Client: The target is an HTH hxlR-type domain-containing protein from Branchiibius, possibly just one domain: MLIDDAEHGDLAALAELARVLTFRNLRLLELLRQAEAPALPRDLGLTAGDLNAAEKLRILARVGLVRPVPTKPLRYVIEPGVLPRLGKLVARLGAKQAVAVGSVAGASGPTK

The starting minibinder is: SVSPEEAEEMASITMVALAEAYFQGKIKDYDSYVRARRRATRYLADRFGLDSGRIIRTVFEFDDED

Co-folded model of the target and the binder:
């Protein structure tokens, strides 16, 4: 899965993971995180106002962020344990990124 | 200056970090997430110059019309 490749230092996989995290896909993930049971793509699409929710959920499953549940019709949950894995990935890459950002001359940081 | 590959890597790390912060509840709501993402895009693009800034904006691309 794509998240596995990103964890092993594949920069192309990291970039693709970032591109999957569109604001519309994050909305679907948030709804899944808040759900107490596996959710239908149709119900998620209606709540989010997203006509392509089923396709987006298939993509999210392919990259390892959600898990299909073999019900009739198919439902989804957040991939168990994926948030701690993302946290570890971010922490590891953030230390590397902080060094790279610190070497860019002349830039002012954003005001908090 | 920063190579295209470095710019994409930095933007990608930042994008994933923002998403992770959102899921951990560190970003209060979706509107706050959208503002933080827009702010990070502007910040990184401004720091890395014109060509690298285009690459950074592409990684953070928002497509409301999917």

Consultant: All structures and binding effects here are computed, not measured.

Client: What does F48->V do? F48, in the binder's second helix, only grazes target V101.

Consultant: Predicted binding is unchanged, so the starting design stays. V48 makes no lasting target contact, and the ring probably contributes little.

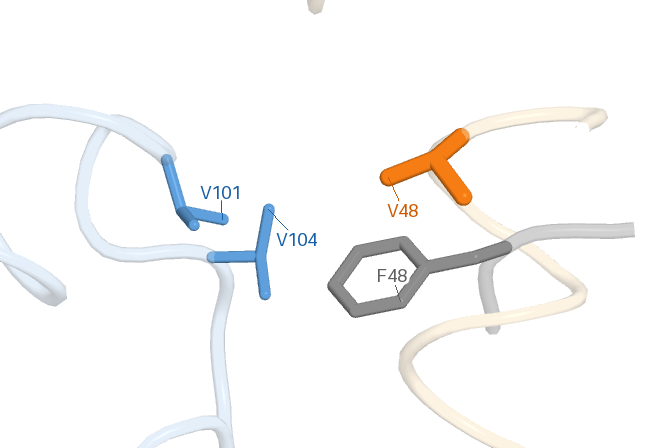
F48->V near target V101 and V104, with the old side chain gray, the new one orange and target residues blue. The close-ups each come from a single predicted structure, whose polar contacts are dashed; the text follows the consensus of the predictions, so the two can differ.

Client: And E20->I? This first-helix glutamate lies against target G87.

Consultant: The prediction stays about level. I20 meets target L86 instead, but that hydrophobic pairing brings no evident advantage.

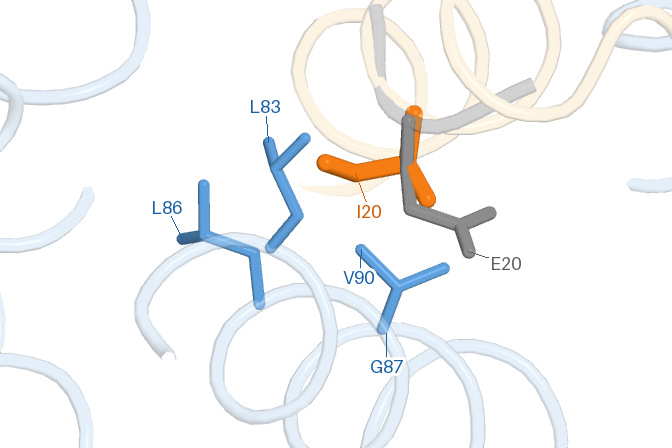
E20->I with target L83, L86, G87 and V90.

Client: What about F23->Y + E65->D? Binder F23, in the first helix, nestles among target L26, L29, E30 and L83, its backbone hydrogen-bonding to R33. Tail residue E65 brushes target R24.

Consultant: Predicted binding is weaker, with no reliable placement of the binder. A hydroxyl may fit poorly among those leucines, though the two replacements cannot be separated.

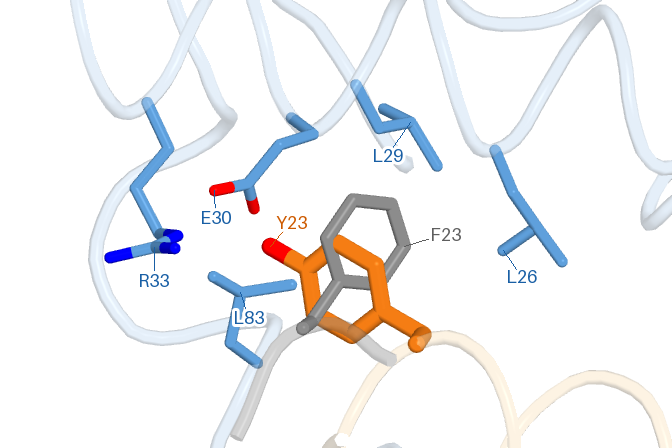
F23->Y with target L26, L29, E30, R33 and L83.

Client: Suppose that same ring changes through F23->H + D66->E, where terminal D66 skims target R24 and K56?

Consultant: This variant is also predicted to bind more weakly, and its position is uncertain. Histidine, like tyrosine, brings polarity into a greasy patch, a plausible cause, although the tail changes too.

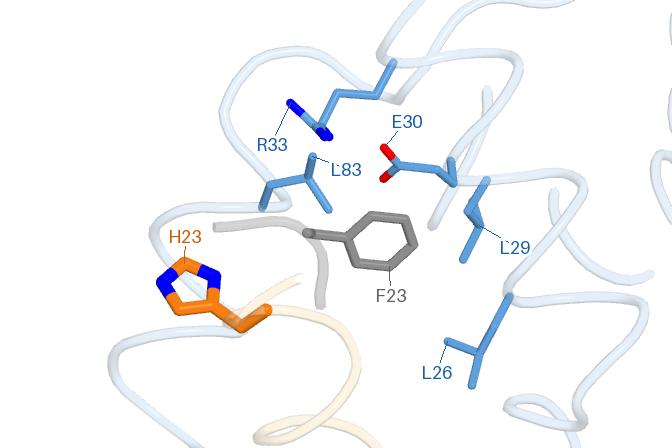
F23->H with target L26, L29, E30, R33 and L83.

Client: How about S12->N + V16->P in the first helix? S12 touches target L14, while V16 sits against target L17, A18, L21 and V90.

Consultant: Binding weakens in the prediction, and no dependable arrangement emerges. Proline lacks the backbone NH a helix needs and may distort this one, but N12 could contribute.

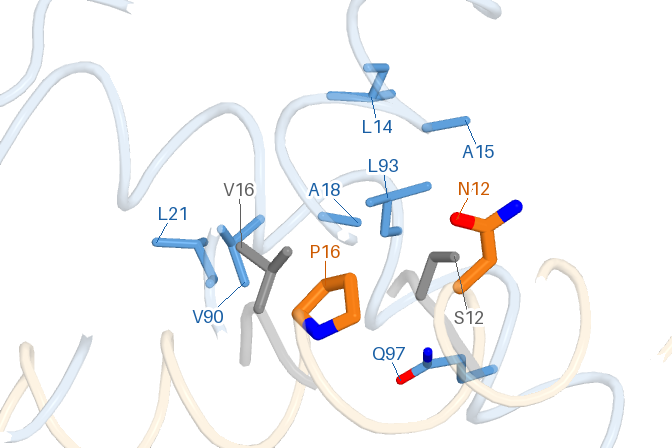
S12->N + V16->P with target L14, A15, A18, L21, V90, L93 and Q97.

Client: What happens with Y22->F + D66->N? First-helix Y22 rests against target E30 and hydrogen-bonds to it; D66 has those faint contacts with target R24 and K56.

Consultant: Predicted binding is much stronger, making this the best design so far. The binder shifts, and F22 contacts target F23, L26, R27 and E30, while N66 just brushes R24. Losing the hydroxyl may let the ring settle against more nonpolar surface, though this pair alone cannot assign credit.

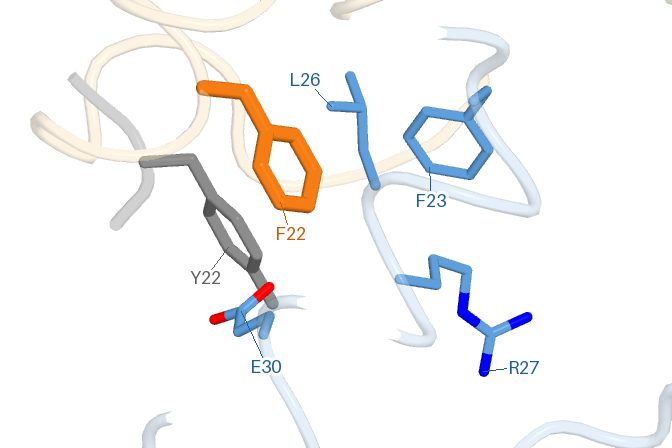
Y22->F with target F23, L26, R27 and E30.

Client: From there, M10->L + F22->I? First-helix M10 touches target Q97, and F22 has the contacts you just described.

Consultant: The predicted binding is far weaker, without a trustworthy docking position. Branched isoleucine may fail to cover the surface a flat ring spans, though M10's replacement could also matter.

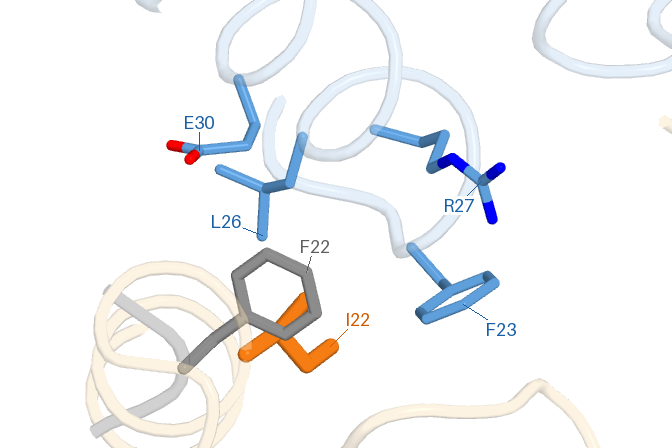
F22->I with target F23, L26, R27 and E30.

Client: What of E9->I + R39->Q? E9, in the first helix, leans on target L11; R39, in the second, grazes target V104.

Consultant: There is little difference in predicted binding. I9 still meets L11, and Q39 has no persistent partner. Neither original charge seems essential.

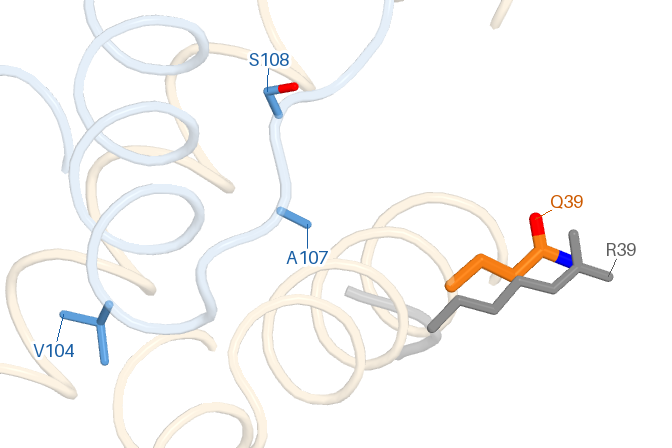
R39->Q with target V104, A107 and S108.

Client: And E20->D + F48->Y? E20 now touches target G87 and V90, and F48 lightly contacts target Q97.

Consultant: Predicted binding is stronger, and this becomes the best design so far. D20 keeps G87, while Y48 has no steady contact. In the binder's third helix, F62 gains target T22, and D63 hydrogen-bonds to the backbone of target F23. The benefit may be indirect, and neither replacement can claim it alone.

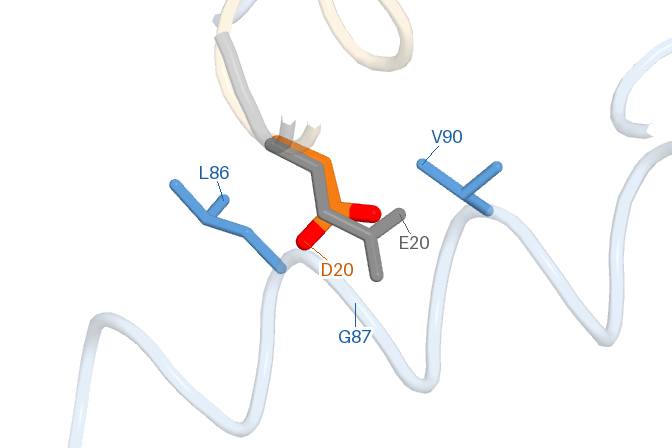
E20->D with target L86, G87 and V90.

Client: What if the tail reverts, N66->D? N66 currently makes a backbone hydrogen bond with target K56.

Consultant: Binding is predicted to stay about the same, so N66 remains. D66 merely skims target N52. This suggests that F22 supplied the earlier large gain.

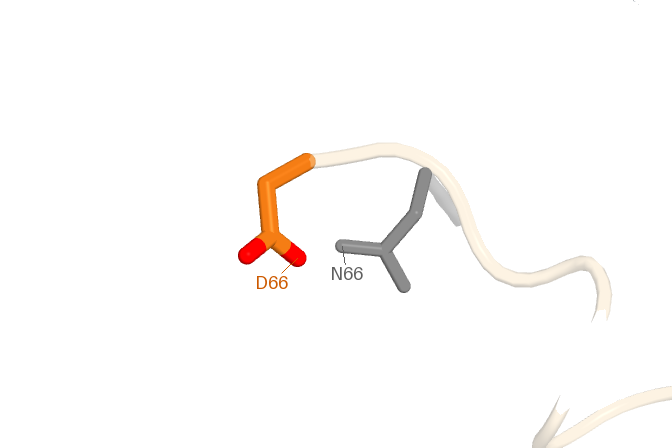
N66->D, with the old binder overlaid on the new pose and no target residue close enough to draw.

Client: How does F23->T + L44->V fare? Binder F23 sits among target L26, L29, E30, L83 and L86; second-helix L44 touches target Q97.

Consultant: It gives much weaker predicted binding. The binder moves, T23 only grazes target R33, L83 and L86, and V44 loses steady contact. Threonine is probably too small and polar for the ring's site, although shortening L44 may hurt too.

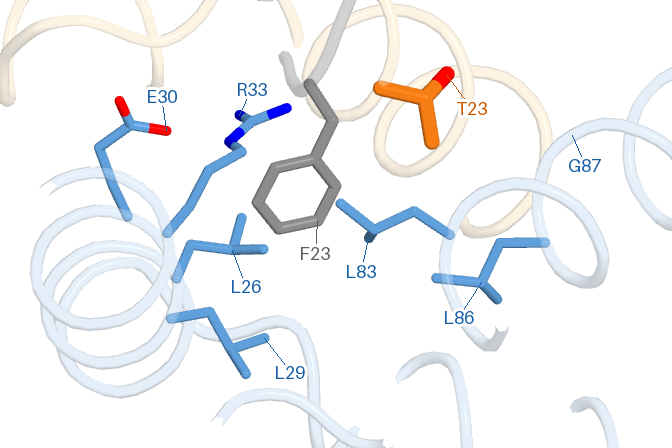
F23->T with target L26, L29, E30, R33, L83, L86 and G87.

Client: And S12->Y, at the serine beside target L14?

Consultant: Predicted binding hardly moves. Y12 reaches target L11, L14, A15 and A18, but the binder loses contacts with target V104 and T22, perhaps cancelling any benefit.

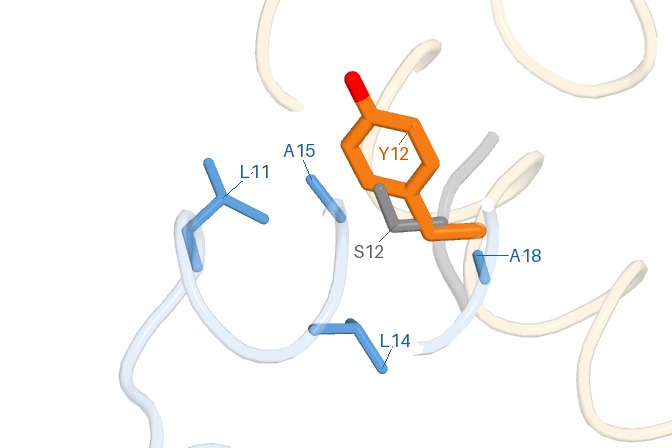
S12->Y with target L11, L14, A15 and A18.

Client: What about F22->L + L44->I? F22 lies against target F23, L26 and E30, and L44 against Q97.

Consultant: Much weaker binding is predicted. The binder repositions, L22 only brushes target E30 and R33, and I44 has no lasting contact. As with isoleucine at 22, hydrophobicity without a ring seems insufficient, but both variants carry a second replacement.

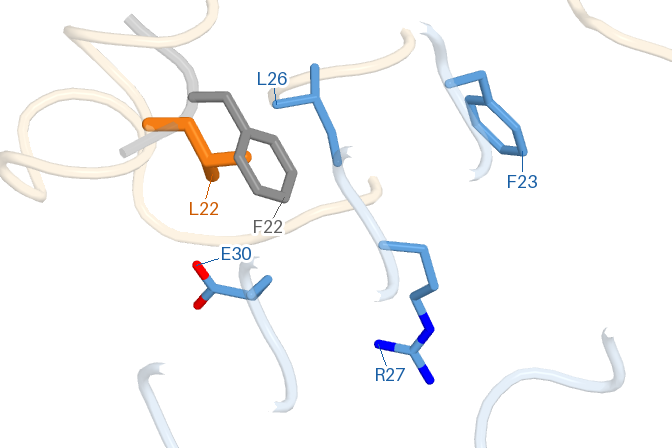
F22->L with target F23, L26, R27 and E30.

Client: Does V2->A change anything? V2, in the opening loop, has no steady target contact.

Consultant: Predicted binding is stronger, so this is now the best design so far. A2 has no steady contact either, yet the binder shifts: D20 forms a salt bridge with target K96, A21 meets target V99, and E8 regains target A15, while some other contacts disappear. The contacts do not explain how A2 causes this.

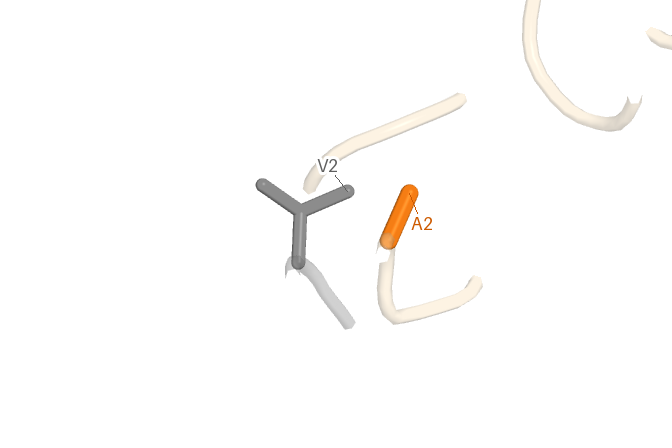
V2->A, with no target residue near enough to show.

Client: What about A17->Y? This first-helix alanine lightly touches target V90, A95 and V99.

Consultant: The prediction is essentially unchanged, and A17 stays. Y17 rests against target V90 and V101, but the binder shifts, losing the K96 salt bridge and A21's contact with V99. Gains and losses may balance.

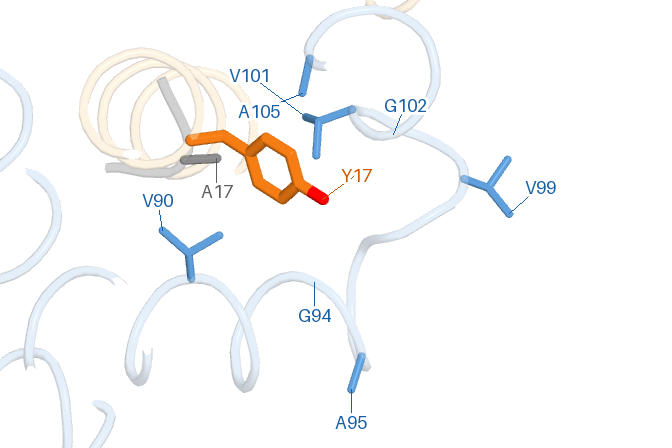
A17->Y with target V90, G94, A95, V99, V101, G102 and A105.

Client: And A17->Y + D29->S, replacing that alanine along with a loop aspartate that grazes target F23?

Consultant: Predicted binding is weaker. Y17 meets target V90, and S29 still grazes target F23. The shifted binder loses its K96 bridge and contacts with target V99 and A98. Since Y17 alone is neutral, S29 or the combination seems responsible, perhaps because aspartate helps set the start of the second helix.

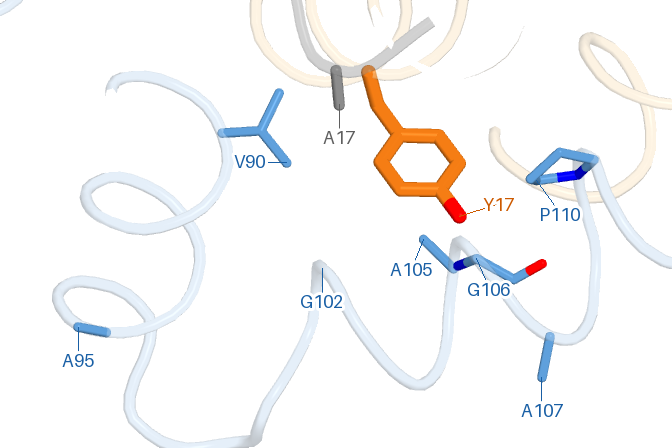
A17->Y with target V90, A95, G102, A105, G106, A107 and P110.

Client: Which design comes out best overall?

Consultant: The one carrying V2->A + Y22->F + E20->D + F48->Y + D66->N, with far stronger predicted binding than the start and a confidently modelled interface: SASPEEAEEMASITMVALADAFFQGKIKDYDSYVRARRRATRYLADRYGLDSGRIIRTVFEFDDEN

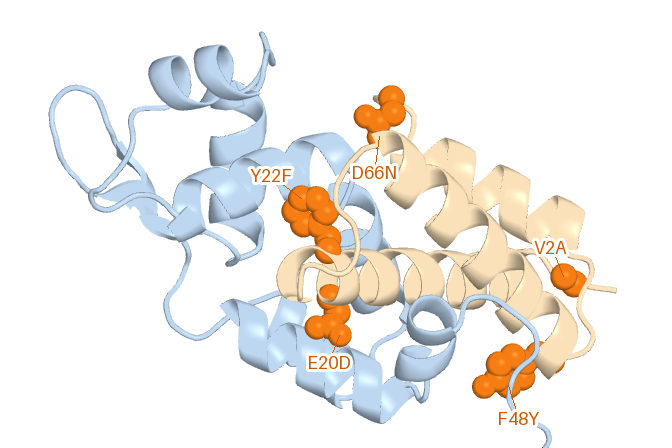
The final complex, with the target pale blue, the binder pale orange and side chains differing from the start as orange spheres.

Client: So what does this target want from a binder?

Consultant: The predictions favor phenylalanines at binder positions 22 and 23, the first against target F23, L26, R27 and E30, the second among L26, L29, E30, L83 and L86. Nonpolar I13, M15, V16 and A19 line the same helix, with acidic E8 and D20 pairing with target R19 and K96. Binder Y43 and L44 cover target A98, while F62 and D63 hold the stretch from target A18 to F23.

The predictions also favor keeping A2 and D29, for less clear reasons. Extra bulk at 12 or 17 brings no gain. Avoid polar or non-aromatic replacements at 22 and 23, and proline at 16, remembering that the evidence for these comes from paired replacements.